Researcher: The target is a bacterial heme-binding protein.

Target sequence: MAIKINDFKQISLETVKEMCKAAEEKAKSISISIVFSAVDAGGNLMLLTRMENAFISSIDIAANKAFTALALKQGTHEVTPVIQPGASLYGLQLTNNCRISTFGGGLPIIVDDQVVGAIGVSGGTVEEDMSIAKYALDSINDV

Starting minibinder: MKEVELHVVPFPGERGDAYDWLAASLRRPGSRVPIVPFLDMAKADDPDAAIAALRRKAERYARRKGYRLV

Every structure and outcome we discuss is computed, not measured.

Good or bad for predicted binding: Ile35→Val, Pro37→Gln, Phe38→Tyr and Leu39→Glu in the binder?

Modeller: Bad, so the starting design remains the parent. Phe38 lies against the target's His77, Leu107, Met130 and Lys134, whereas tyrosine finds no lasting contact, perhaps because its hydroxyl suits that largely greasy patch poorly. Glu39 loses Leu39's backbone hydrogen bond to target Lys134. Gln37 gains one to the backbone of target Ile110, apparently too little compensation.

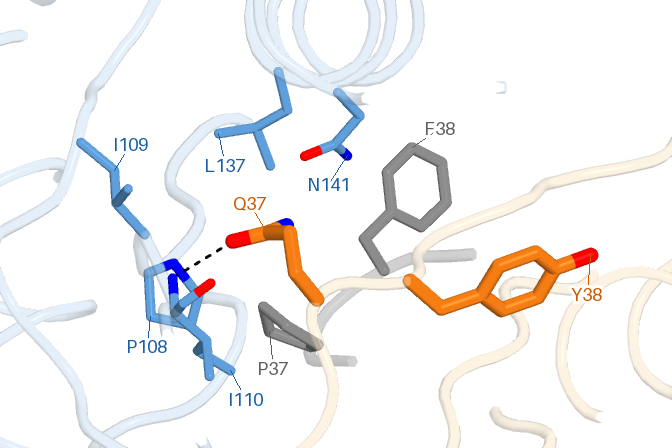
Pro37→Gln and Phe38→Tyr near target Pro108, Ile110 and Leu137, with the parent overlaid on the new pose; old side chains are gray, new ones orange and target residues blue. Here and below, any dashes link polar atoms that lie close in one sampled model; the text goes by what most predictions agree on, which may be fewer bonds.

Researcher: Up, down or flat: where do His7→Arg, Tyr19→Trp and Arg28→Ser send predicted binding?

Modeller: Flat, and the parent stays. Arg7 gains a salt bridge to the target's Glu78, while Ser28 gives up one to Asp113, so the two may cancel. Trp19 rests on target Pro81, as tyrosine does.

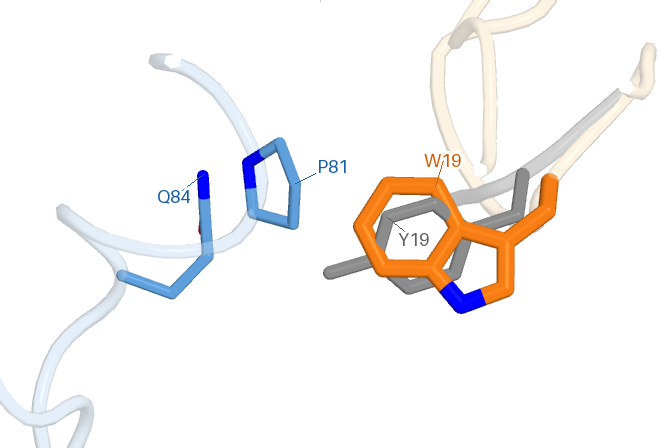
Tyr19→Trp beside target Pro81 and Gln84.

Researcher: Would Val9→Ala, Tyr19→His, Ser25→Ile and Arg27→His be a predicted gain or loss?

Modeller: A loss. Ala9 and His19, both smaller, let go of the target's Glu78 and Pro81 respectively, and His27 loses arginine's salt bridge to Glu78. Ile25 now leans on Glu78, but the binder's coverage of that helix seems thinner overall.

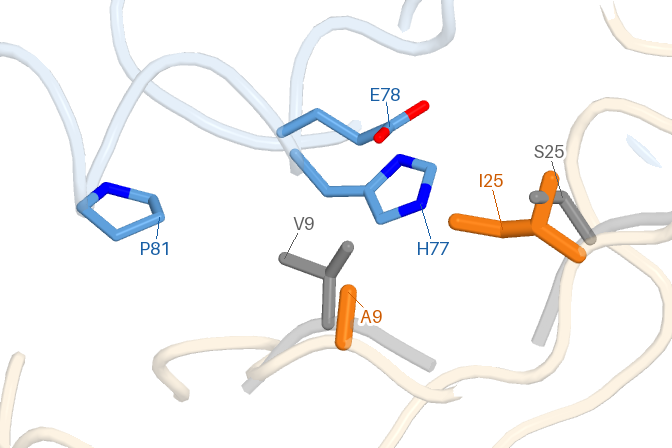
Ser25→Ile and Val9→Ala near target His77, Glu78 and Pro81.

Researcher: With Ala23→Pro, Pro37→Val and Phe38→Trp, is the modelled complex more or less stable?

Modeller: Much less stable, with no reliable placement of the binder. Proline at 23 removes a backbone hydrogen-bond donor from the second strand. The other swaps reshape the loop covering the target's Leu107, Pro108 and Ile110, where tryptophan may be too bulky.

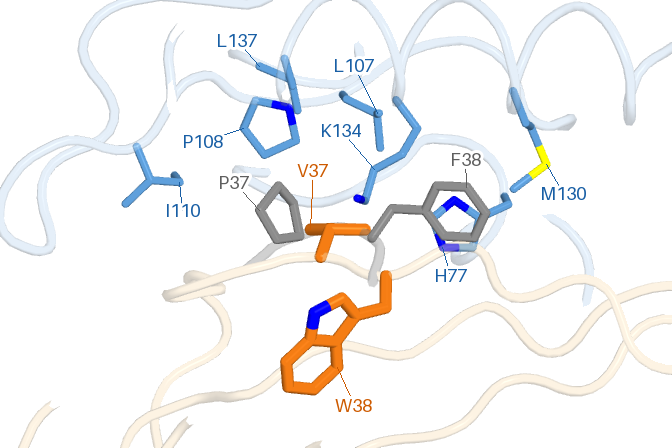
Pro37→Val and Phe38→Trp near target Leu107, Pro108, Ile110 and Met130.

Researcher: Are Val9→Asn, Val33→Asp and Pro37→Ile expected to be good or bad for binding?

Modeller: Very bad; the binding position becomes uncertain. In the parent, Val9 meets the target's Glu78, Val33 meets Lys73, and Pro37 sits against Pro108 and Ile110. Isoleucine is greasy too, but cannot restrain a loop as proline's ring does.

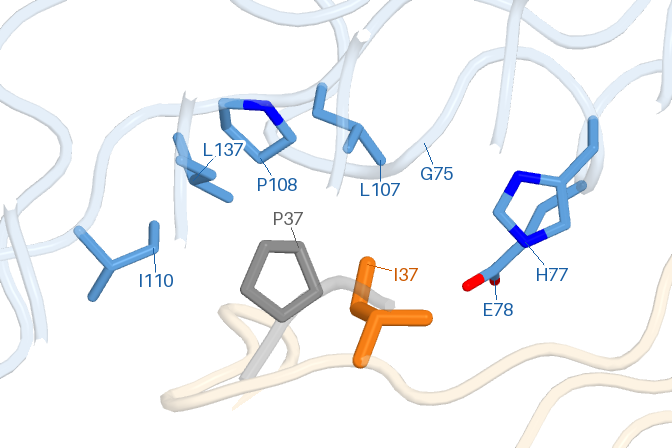
Pro37→Ile near target Pro108 and Ile110, with the variant overlaid on the parent's pose.

Researcher: Does predicted binding go up, down or stay flat with Phe11→Val, Pro37→Lys and Leu39→Glu?

Modeller: Far down, without a trustworthy pose. Phe11, on the first strand, spans the target's His77, Val126 and Met130, a reach valine probably lacks. Lys37 also brings a charge to a nonpolar spot, and Glu39 reappears from the first variant.

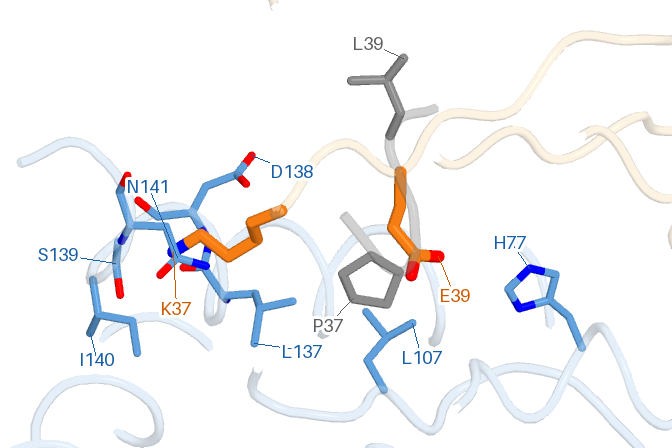
Pro37→Lys and Leu39→Glu near target Leu107 and Leu137, overlaid on the parent's pose.

Researcher: Gain or loss in the prediction for Lys2→Arg, Phe11→Arg, Glu14→Phe and Arg28→Glu?

Modeller: A large loss, and no dependable complex emerges. Arg11 replaces a ring on the target's greasy Val126 and Met130 with a charge. Glu28 turns the salt-bridge partner of target Asp113 into a like charge. Either could hurt, as could replacing Glu14, whose backbone bonds to target Glu127.

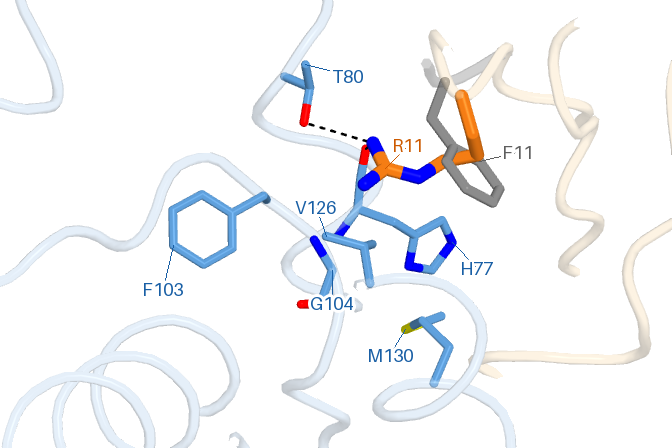
Phe11→Arg near target His77, Val126 and Met130.

Researcher: Would Val9→Thr, Tyr19→Trp and Met41→Gln make the predicted complex more or less stable?

Modeller: More stable, and this variant becomes the parent. Threonine keeps valine's strand-friendly branched shape, adds a hydroxyl, and reaches the target's His77 and Pro81 as well as Glu78. Trp19 spreads from Pro81 onto Thr80 and Gln84, and Gln41 hydrogen-bonds to the backbone of target Glu127. Binder Ala23 picks up His77 as Phe11 leaves it. Trp19 also appeared in the level variant, so I can't credit it alone.

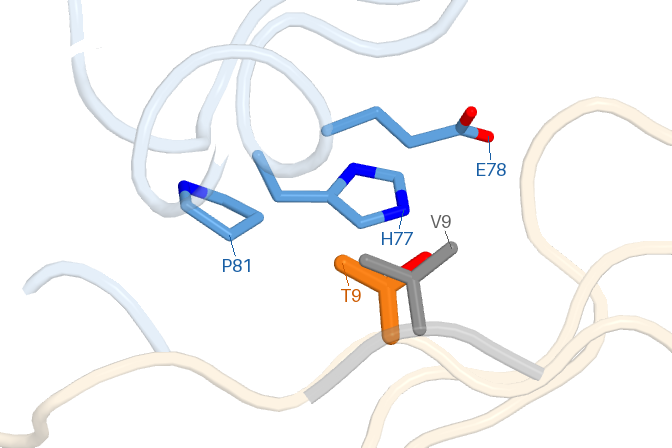
Val9→Thr beside target His77, Glu78 and Pro81.

Researcher: On that parent, are Arg27→Asn, Val33→Thr, Phe38→Leu and Gln41→Met good or bad for predicted binding?

Modeller: Good, and all of them carry forward. Leu38 gives up the target's His77 but keeps Leu107, Met130 and Lys134, so that patch doesn't need an aromatic ring. The restored Met41 trades glutamine's hydrogen bond for broader contact across target Glu127, Met130 and Ser131. Thr33 stays against target Lys73. Asn27 loses the salt bridge to Glu78, which is evidently dispensable here.

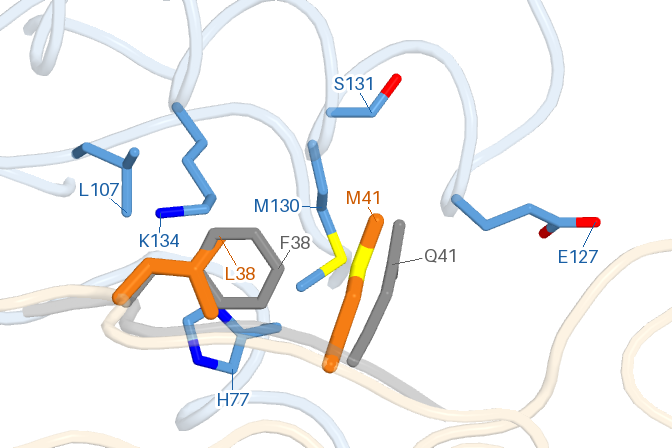
Phe38→Leu and Gln41→Met near target Leu107, Glu127, Met130 and Lys134.

Researcher: Up, down or flat in the prediction: Phe11→Tyr, Ile35→Leu and Lys65→Tyr?

Modeller: Down, so the parent is unchanged. Tyr11 keeps the target's Val126 and Met130 and adds Glu127, while Leu35 and Tyr65 only graze the target. The contacts don't explain the drop, though burying tyrosine's hydroxyl could carry a cost.

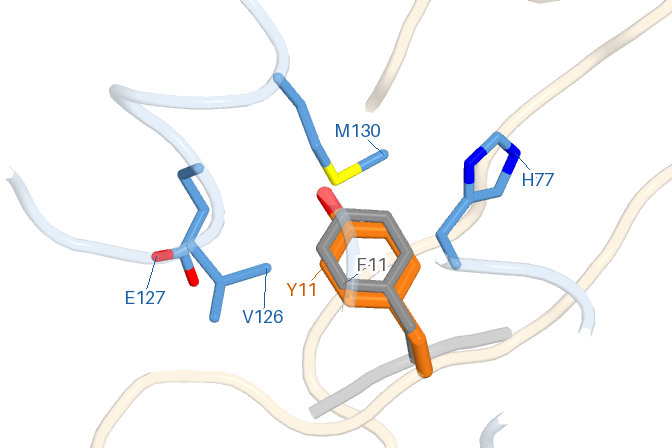
Phe11→Tyr near target Val126, Glu127 and Met130.

Researcher: Do you expect a binding gain or loss from Phe11→Leu, Ser25→Leu and Met41→Leu?

Modeller: A loss. Leu11 touches the target's His77 instead of Val126, and Leu41 misses Ser31's counterpart position on the helix, target Ser131, which methionine reaches. The salt bridge from binder Lys2 to target Asp113 also goes. Leucine is hydrophobic like both residues it replaces, so shape and reach may matter.

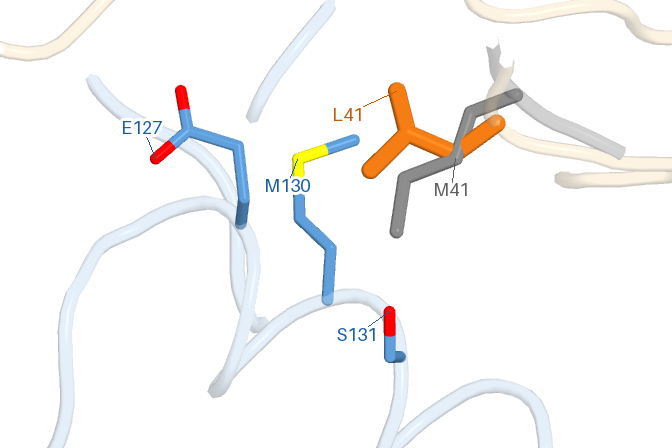
Met41→Leu beside target Glu127, Met130 and Ser131.

Researcher: Is the modelled complex more or less stable with Lys2→Ile, Thr33→Asp, Ile35→Phe and Pro37→Ala?

Modeller: Far less stable. Ala37 abandons the target's Pro108, Ile110 and Leu137, and Ile2 cannot pair with Asp113. Asp33 does form a salt bridge to target Lys73, and Phe35 reaches Leu107 and Pro108. But binder Pro12 and Trp19 lose target Thr80 and Pro81 respectively, suggesting the whole binder shifts.

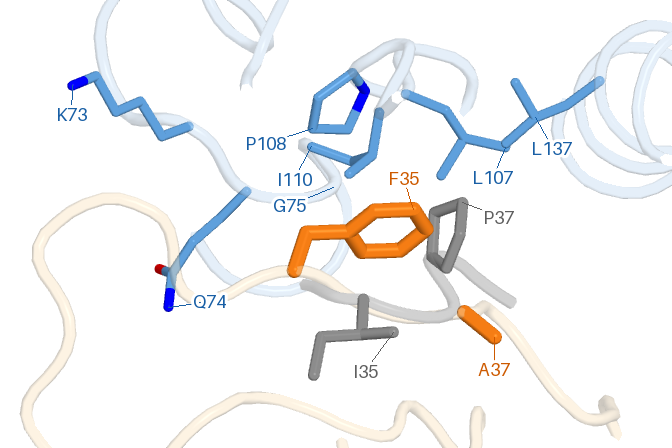
Ile35→Phe and Pro37→Ala near target Leu107, Pro108 and Ile110, with the parent overlaid on the new pose.

Researcher: Good or bad, by prediction: Gly13→Phe, Ala23→Leu, Arg28→Leu and Leu39→Phe?

Modeller: Very bad. The larger side chains find new partners on the target: Phe13 meets Pro81 and Gln84, Leu23 adds Met130, and Phe39 adds Val143 while keeping its backbone bond. Yet Thr9 comes away from the target's His77, Glu78 and Pro81, Leu28 loses the Asp113 salt bridge, and binder Asp20 nears the like-charged target Glu127. The added bulk may displace a better fit.

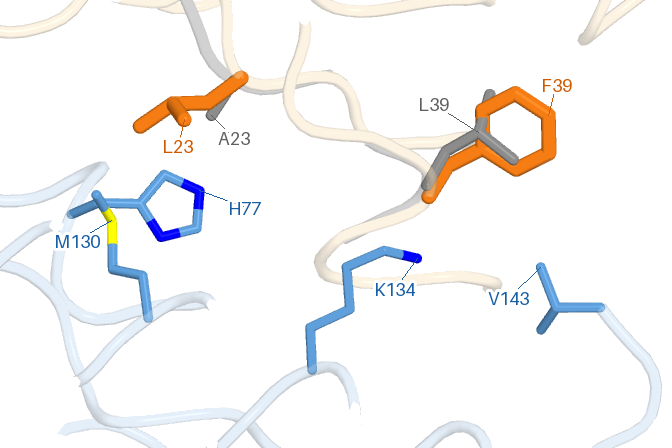
Ala23→Leu and Leu39→Phe near target His77, Met130, Lys134 and Val143.

Researcher: Which way does predicted binding move with Arg28→Ala, Pro34→Ala, Leu38→Gln and Leu39→Pro?

Modeller: Sharply down, and the binder has no settled position. Gln38 puts a polar group by the target's Leu107 and Met130, and proline at 39 may distort the backbone that bonds to Lys134. The alanines remove the charge facing target Asp113 and the ring resting on Gln74.

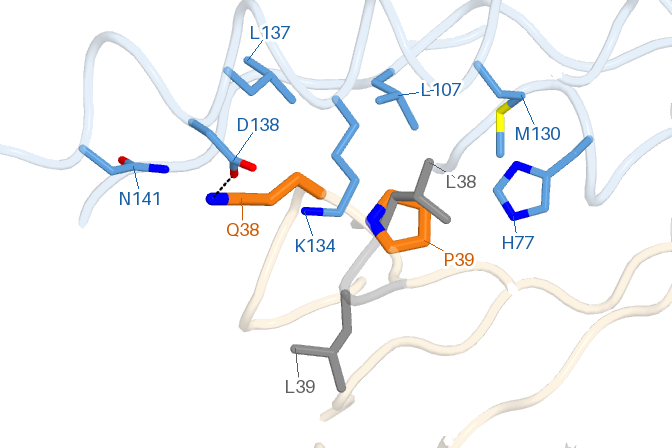
Leu38→Gln and Leu39→Pro near target Leu107, Met130 and Lys134.

Researcher: Would Lys2→Asn, Thr9→His, Pro34→Glu and Pro37→Trp be a computed gain or loss?

Modeller: A heavy loss, leaving no credible pose to inspect. Histidine and tryptophan may crowd the places where compact Thr9 and Pro37 fit, by the target's Glu78 and Ile110 respectively. The loop also loses both prolines, and Asn2 lacks the charge to pair with target Asp113.

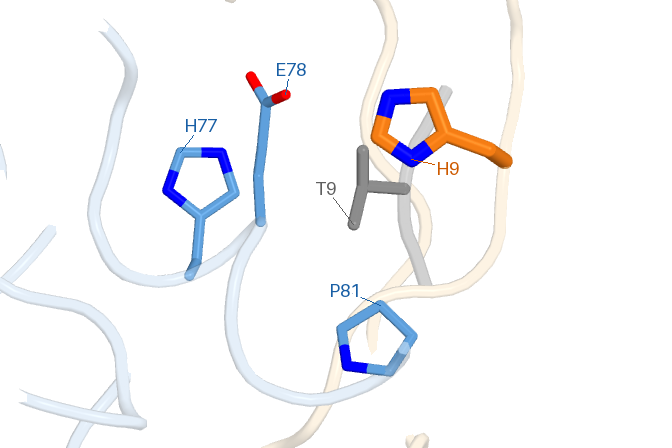
Thr9→His near target His77, Glu78 and Pro81, overlaid on the parent's pose.

Researcher: More or less stable, as modelled, with Thr9→Asn, Ser25→Phe and Pro37→Ile?

Modeller: Much less stable, again without a clear placement. Asn9 and Ile37 also came together in an earlier variant with the same result, which casts suspicion on them without separating them. Phe25 adds a large ring where serine only brushes the target's Glu78.

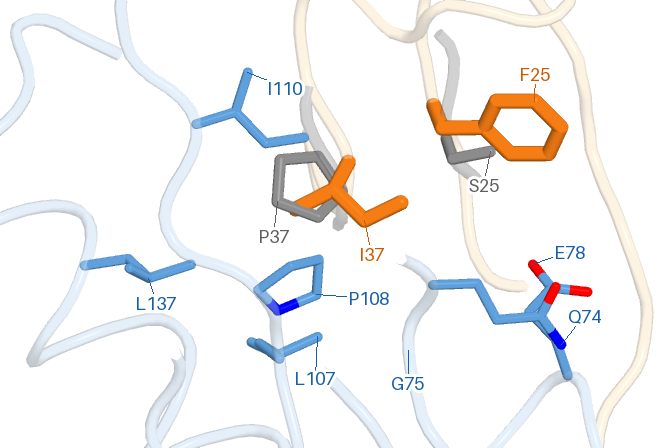
Pro37→Ile and Ser25→Phe near target Glu78, Pro108 and Ile110.

Researcher: Are Trp21→Arg, Leu38→Glu and Lys65→Arg good or bad for expected binding?

Modeller: Bad. Arg21 keeps tryptophan's contact with the target's Glu127 and adds a salt bridge, while Arg65 only skims Asp142. Glu38 retains leucine's neighbours, but a carboxylate beside target Leu107 and Met130 probably pays for shedding water. Binder Thr33 and Pro37 also lose target Lys73 and Ile110 respectively.

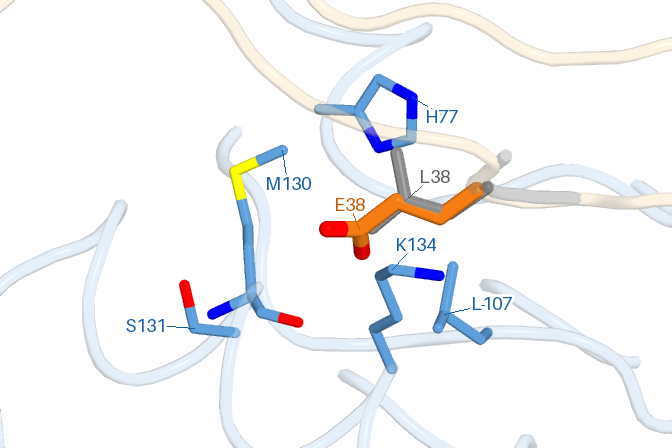
Leu38→Glu near target Leu107, Met130 and Lys134.

Researcher: Which design comes out best, and what does this target want?

Modeller: The current parent, which differs from the start by Val9→Thr, Tyr19→Trp, Arg27→Asn, Val33→Thr and Phe38→Leu. It is predicted to bind far better, and its modelled interface is confident.

Final sequence: MKEVELHVTPFPGERGDAWDWLAASLNRPGSRTPIVPLLDMAKADDPDAAIAALRRKAERYARRKGYRLV

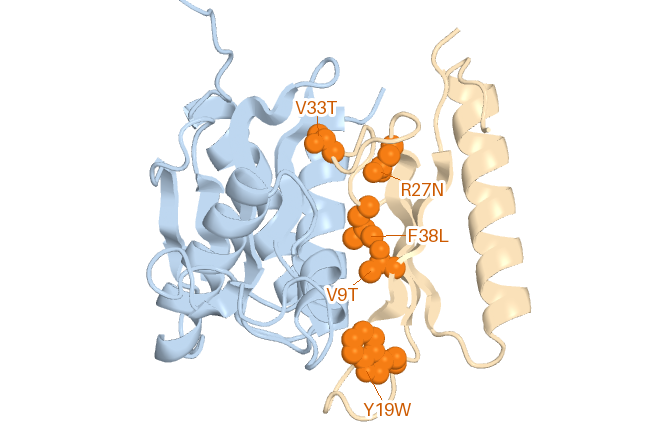
The final complex, with the target pale blue, the binder pale orange and side chains that differ from the start as orange spheres.

Modeller: Since swaps always come in groups, these preferences are inferences. The predictions favor nonpolar side chains of the right shape in the core: Phe11 on the target's Val126 and Met130, Leu38 on Leu107, Met130 and Lys134, and Pro37 on Pro108, Ile110 and Leu137. Every variant replacing Phe11 or Pro37 scores below its parent. Next to them, Leu39 supplies a backbone hydrogen bond to target Lys134, and the long, flexible Met41 lies along Glu127, Met130 and Ser131.

Against the target's helix from His77 to Pro81, they favor a compact, branched Thr9, a small Ala23 and a broad Trp19. At the rim, they favor keeping Lys2 and Arg28 positive opposite target Asp113, although one variant loses Arg28 and stays level.

They disfavor charged or polar groups at binder positions 11, 37 and 38, extra bulk at 9, 23 and 37, and proline in the strands. New salt bridges or larger contact patches are not predicted to pay when they come with a disturbed core.